# Minibinder substitutions on the helical face of RecU

The binder covers a mostly helical surface of RecU, the Holliday junction resolvase from Clostridia. A helix near the target's N-terminus presents alanines and a leucine alongside acidic side chains, and a tryptophan and further leucines from later in the chain extend the nonpolar patch. All structures here are predicted, and every verdict on binding comes from computed assessment of those structures, not from measurement.

Target sequence: MLSVYANRGCALEDLVEAVFEANPNSKVFRQNNRWVPLRSGKGGAFPSRGAPVDFVGCIEGVPVAIECKETSSPRLPLTESRFPEKEKVALVEFERAGGRSFIVAAFWRENALAVFKLETFLRALEHKKSVKYDDADAVISLDFALELPVRIAALTRKRRGRREKTKKRC

Starting minibinder, 86 residues: DKRLEQAARLLDRASRLLDKVAERLERSGSSSGVDQPYFNVARSLLERAAELLSGISDEEFDPEFEKAYEYFKKVKKRYKELKKKE

Here is the predicted structure of the unmutated complex.
Amino acid sequence: MLSVYANRGCALEDLVEAVFEANPNSKVFRQNNRWVPLRSGKGGAFPSRGAPVDFVGCIEGVPVAIECKETSSPRLPLTESRFPEKEKVALVEFERAGGRSFIVAAFWRENALAVFKLETFLRALEHKKSVKYDDADAVISLDFALELPVRIAALTRKRRGRREKTKKRC
Amino acid sequence: DKRLEQAARLLDRASRLLDKVAERLERSGSSSGVDQPYFNVARSLLERAAELLSGISDEEFDPEFEKAYEYFKKVKKRYKELKKKE
């Protein structure tokens, strides 16, 4: 039954944790609320403190917050149960404090790891019922998951969503 | 030696990923599509460790690297066997 738990949402977080541990230019701390087994043999566990974001840390000098989602279908549904308001608020507040927030979504059937900037994702929440992997700001083959920190860093190096995007007289 | 220390951490992480795959294979008796990324990352971690120590020999590290690589091959073989059974 433990493999069922891994397939229900822990698989991506474990993979992402390992990917960041392998990258010397990043450090992230997993904020999950996974149960920690007791060593006493009683078979009990106790929860970690819950946080609305899966990872917080630093990539190439930039503070980042990362929320992980996964789907075994071609589309990731944008339902309230999958994206509670507390989670969205936390990601927005992190950016107001000067950091960068991302949604990292695994599309297992497409073998794709999709990286959404917060602004891209919030726009999708307002206008769509679901997203596909190619709606993301960056797409990485899961075969090359080790590139995830570099791809996120590249997205932080673009100018943060300045309101003026064109040079025209708008 | 920072390179030796980093290489050891990469071996440890690769082994932890392989442990998760091995546990899943044992309990389910079948392979899963989610196992493939774990193998890819574990392999890359082992290759990175070897690159960090290219041209360096260490009596304590080299046996651990060989053990980790043999473990990778063992788990991958089991995965392929289960996948063939359909």

At the start, helix 1 of the binder lays R13 and L17 against target A18, and its K20 pairs with target D14. Helix 2 reaches target A11, L15, A22, W108, L142 and L146. Substitutions are always in the binder, and each variant is made from and compared with the parent, the best design up to that point.

## L17G

Binder L17, in helix 1, rests against target A18. With glycine in its place, the variant underperforms in silico. The model cannot place it reliably, so its contacts are unknown. Glycine removes the nonpolar side chain and tends to destabilize helices, and either effect could be responsible.

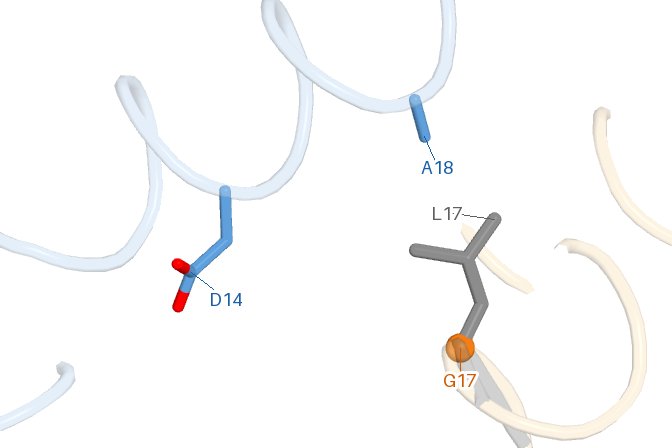
L17G overlaid on the parent's pose near target D14 and A18, with the old side chain gray, the new residue orange and target residues blue. Here and below, any dashes link polar atoms that lie close in one sampled model; only those that persist from model to model count as bonds in the text.

## V41I

V41, in binder helix 2, touches target L146. Lengthening it to isoleucine reduces predicted binding and leaves the pose uncertain. Both residues are nonpolar and β-branched, which suggests that there is little room for an extra carbon.

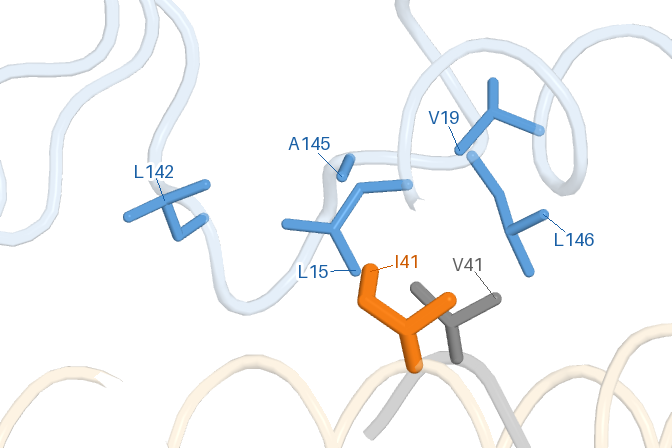
V41I with target L15, V19, L142, A145 and L146.

## R13K

Binder R13 lies against target A18 from helix 1. Predicted binding is essentially unchanged with lysine, so the starting design remains the parent. Lysine keeps the charge and the long aliphatic stem, which may explain the tie, although the pose is too uncertain to show what it touches.

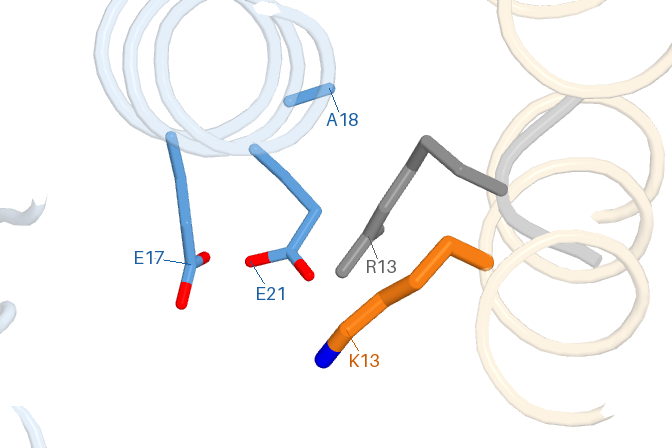
R13K beside target E17, A18 and E21.

## P37F and Y38V

These substitutions are neighbors in binder helix 2, where P37 contacts target L15 and L142 and Y38 hydrogen-bonds to the backbone of target A11. The variant ranks worse, and no dependable pose emerges. Phenylalanine may crowd the proline's site, and valine has no side-chain hydrogen-bond donor, but the two effects cannot be separated here.

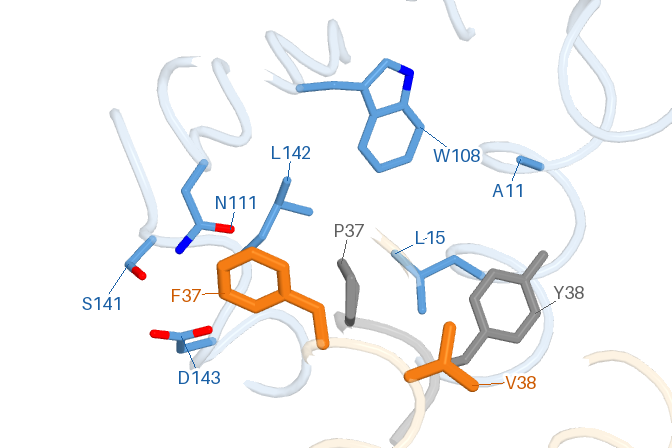
P37F and Y38V overlaid on the parent's pose, with target A11, L15, W108, L142 and D143 among the residues drawn.

## Y38E and N40W

This pair replaces binder Y38, with its hydrogen bond to target A11, and N40, a helix 2 residue that only grazes target D143. By the model, the variant is less likely to bind. Its placement is unresolved, so explanations are tentative: glutamate would bring negative charge near target D14, and tryptophan would put a bulky ring beside D143.

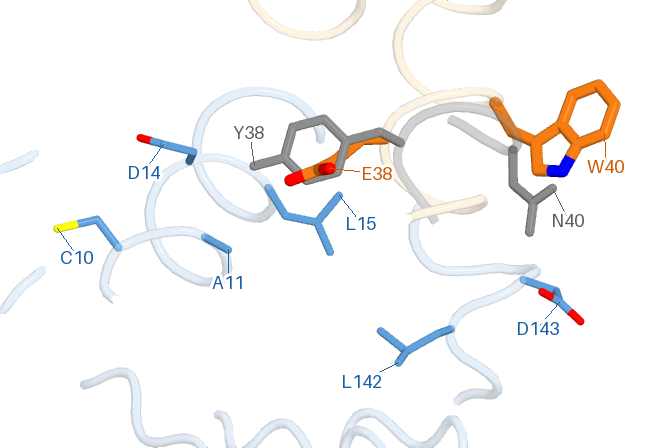
Y38E and N40W near target A11, D14, L15, L142 and D143.

## Q36R

Q36, early in binder helix 2, has no consistent contact with the target. The arginine variant outperforms the starting design in silico and becomes the parent. R36 forms a salt bridge with D143, in a target loop. Its length and positive charge probably let it use an acidic partner that glutamine leaves free.

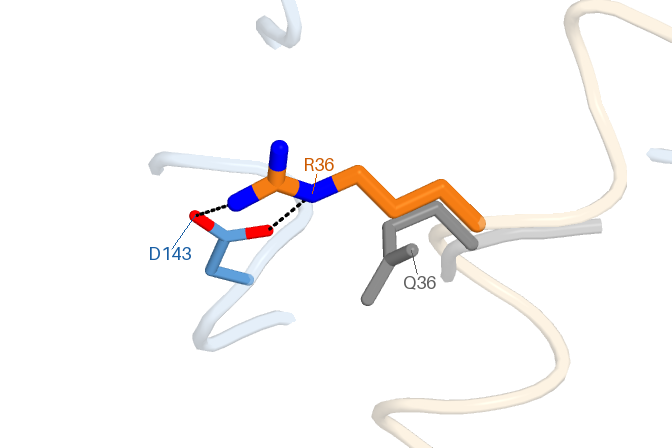
Q36R and target D143.

## L17Y and R48Y

In the parent, binder L17 touches target A18 and binder R48 leans on target L146. Changing both to tyrosine sharply reduces predicted binding. The model finds no trustworthy pose. The rings may fit poorly where leucine and a flexible arginine sat, though either substitution could account for most of the loss.

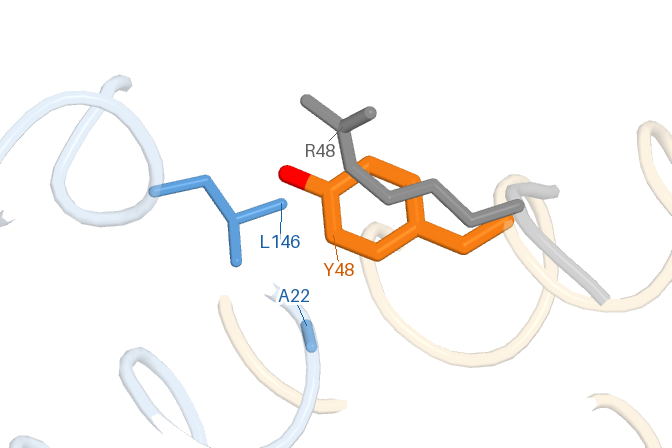
R48Y overlaid on the parent's pose beside target A22 and L146.

## R9N and K20P

Both positions are in binder helix 1. R9 brushes target E21, while K20 lies against target D14 and forms a salt bridge with it. This variant ranks far worse, and where it would sit is unclear. Proline is the likelier cause on chemical grounds, since it removes the charge pair and interrupts the helix's backbone hydrogen bonds, but it is not tested without R9N.

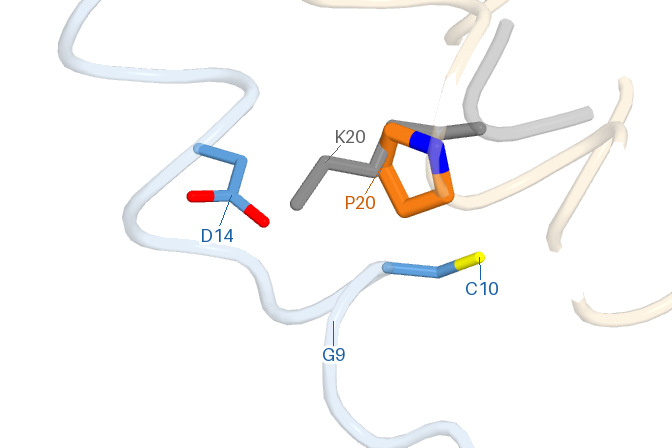
K20P near target G9, C10 and D14.

## R36A

Binder R36 holds the salt bridge to target D143. Trimming it to alanine makes binding less likely, by the model, so arginine stays. A36 makes no lasting contact with the target. Glutamine and alanine both lack the bridge and both trail arginine, which supports the charge pair as the source of the predicted benefit.

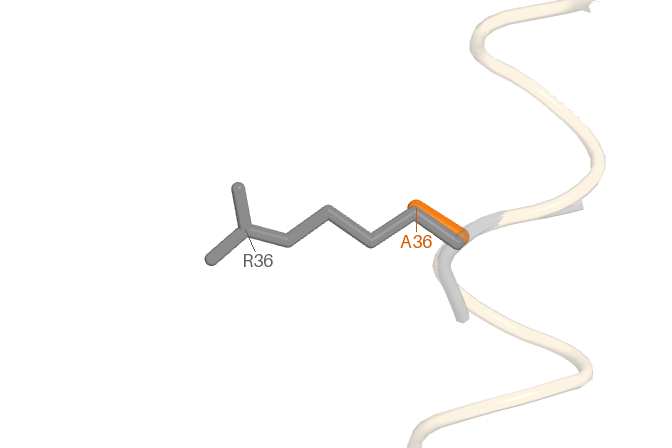
R36A, with the parent overlaid on the variant's pose and no target residue near enough to draw.

## R13A and G33Y

In the current parent, binder R13 contacts target E21 and forms a salt bridge with it. G33, in the loop before binder helix 2, has no regular partner. Predicted binding is greatly improved by the pair, and this variant takes over as the parent.

A13 sits against target A18 and E21, while Y33 reaches target S72 and W108. The tyrosine ring plausibly buries surface that glycine cannot cover, and alanine may let the helices fit closely. Neither can be credited alone, but the R13 salt bridge is dispensable in this combination.

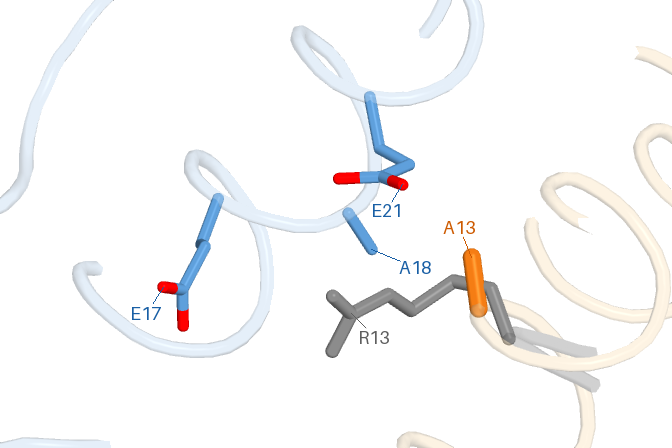
R13A beside target E17, A18 and E21.

## Y38V

Binder Y38 now lies against target A11, D14 and L15, as well as hydrogen-bonding to the A11 backbone. Valine, this time as a lone substitution, underperforms in silico.

V38 keeps no persistent target contact. Elsewhere, binder R9 gains a hydrogen bond to the backbone of target E21 and binder V34 meets target A11, but these evidently do not compensate. Valine is probably too short to reach the target helix.

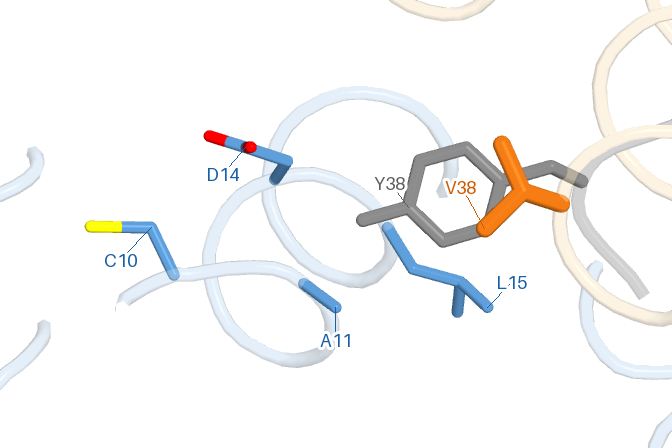
Y38V with target C10, A11, D14 and L15.

## Y38L

Leucine is a longer nonpolar replacement for the same tyrosine, which spans target A11, D14 and L15. It too ranks worse than the parent.

L38 retains contact with target L15, and binder L17 picks up target D14, but the hydrogen bond is gone. Together with the valine result, this suggests that nonpolar character is not enough and that the site favors tyrosine's long ring and hydroxyl.

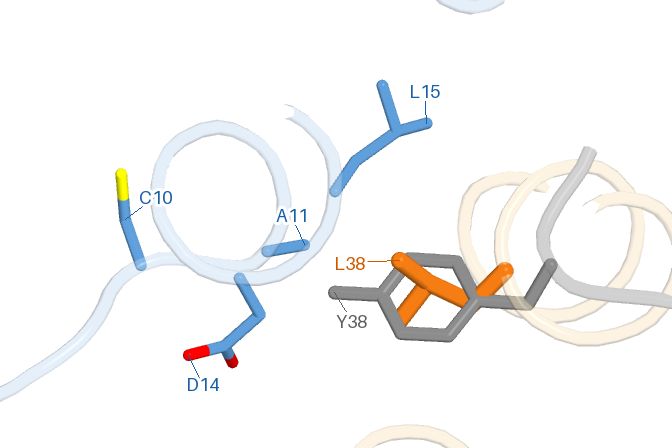
Y38L with target C10, A11, D14 and L15.

## L45M

L45, further along binder helix 2, contacts target A22. Methionine improves predicted binding and is carried forward into the new parent.

M45 touches target A18, V19 and L146. Its unbranched, flexible chain probably settles between these nonpolar residues more easily than leucine does. The surrounding contacts shift too: binder Q6, A13 and V34 gain target P24, A22 and A11 respectively, while binder L10 loses target A22 and Y38 loses target D14.

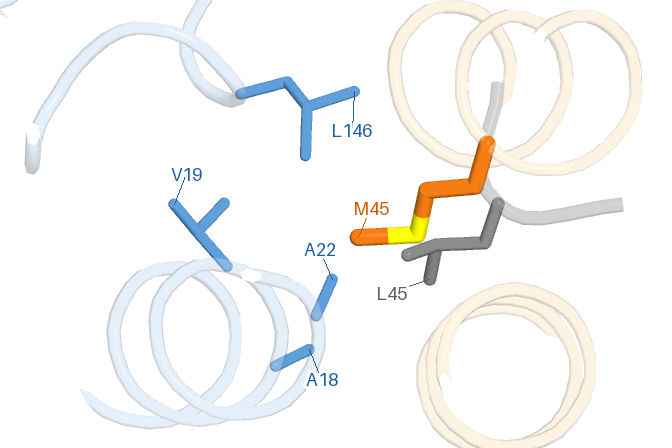
L45M among target A18, V19, A22 and L146.

## P37V and V41I

In this parent, binder P37 sits against target W108 and L142, and binder V41 against target L15 and A145. With both replaced, the model rates binding as less likely.

V37 keeps the proline's partners, and I41 adds target L142 to the valine's. However, binder V34 loses target A11, the R36 salt bridge to target D143 breaks, and Y38 loses a hydrogen bond that it makes in the parent to the backbone of target L15. The substitutions may nudge helix 2 out of position. That would fit the earlier result for V41I alone, but leaves the effect of P37V unknown.

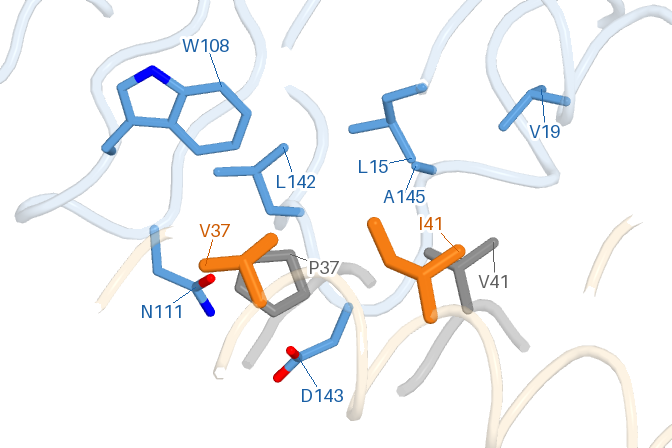
P37V and V41I near target L15, V19, W108, L142, D143 and A145.

## R27S

R27, late in binder helix 1, makes only glancing contact with target N7. The serine variant ranks about level with the parent and is not adopted. S27 just skims target Y5, so the position is probably too peripheral to matter much.

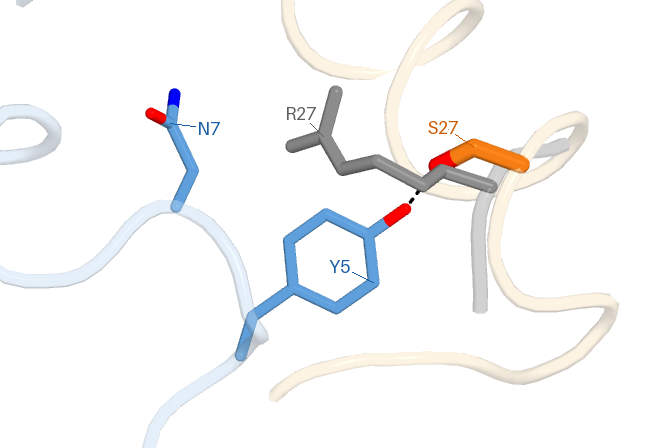
R27S near target Y5 and N7.

## The resulting design

The best design overall carries R13A, G33Y, Q36R and L45M. It ranks far better than the start for predicted binding, and its interface is modelled with confidence.

Final sequence: DKRLEQAARLLDAASRLLDKVAERLERSGSSSYVDRPYFNVARSMLERAAELLSGISDEEFDPEFEKAYEYFKKVKKRYKELKKKE

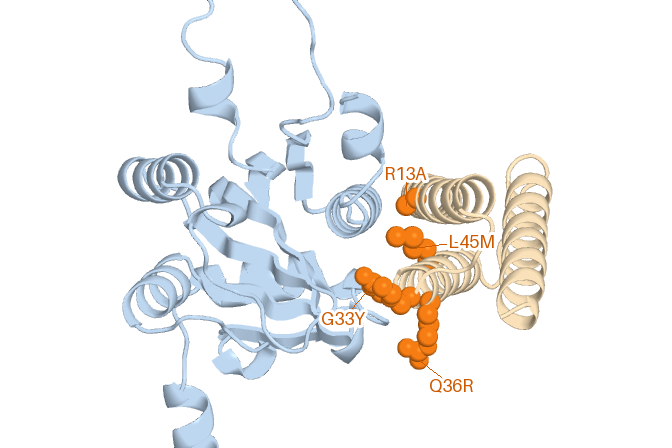
The final complex, with the target pale blue, the binder pale orange and the side chains that differ from the start shown as orange spheres.

## What RecU wants from a binder

The predictions favor a closely fitted nonpolar center, supplied largely by binder helix 2. Compact P37 meets target W108 and L142, V41 meets target L15 and A145, and flexible M45 reaches target A18, V19 and L146. Binder position 38 prefers tyrosine, which in the final model hydrogen-bonds to the backbone of target A11 and L15. On helix 1, L17 covers target L15 and A18. A small A13 and an aromatic Y33 are favored as a pair, with the ring against target S72, W108 and R109.

Around this center, the models favor basic or polar partners for the target's acidic residues. The best-supported case is binder R36 with target D143, which binder N40 also hydrogen-bonds. Binder R16 pairs with target E21 and K20 lies against target D14, though neither is tested alone.

The predictions argue against glycine at binder position 17, isoleucine at 41, aliphatic residues at 38 and loss of the charge at 36. Proline within helix 1 and bulky rings at 17, 37, 40 or 48 also look risky, although that evidence comes only from paired substitutions.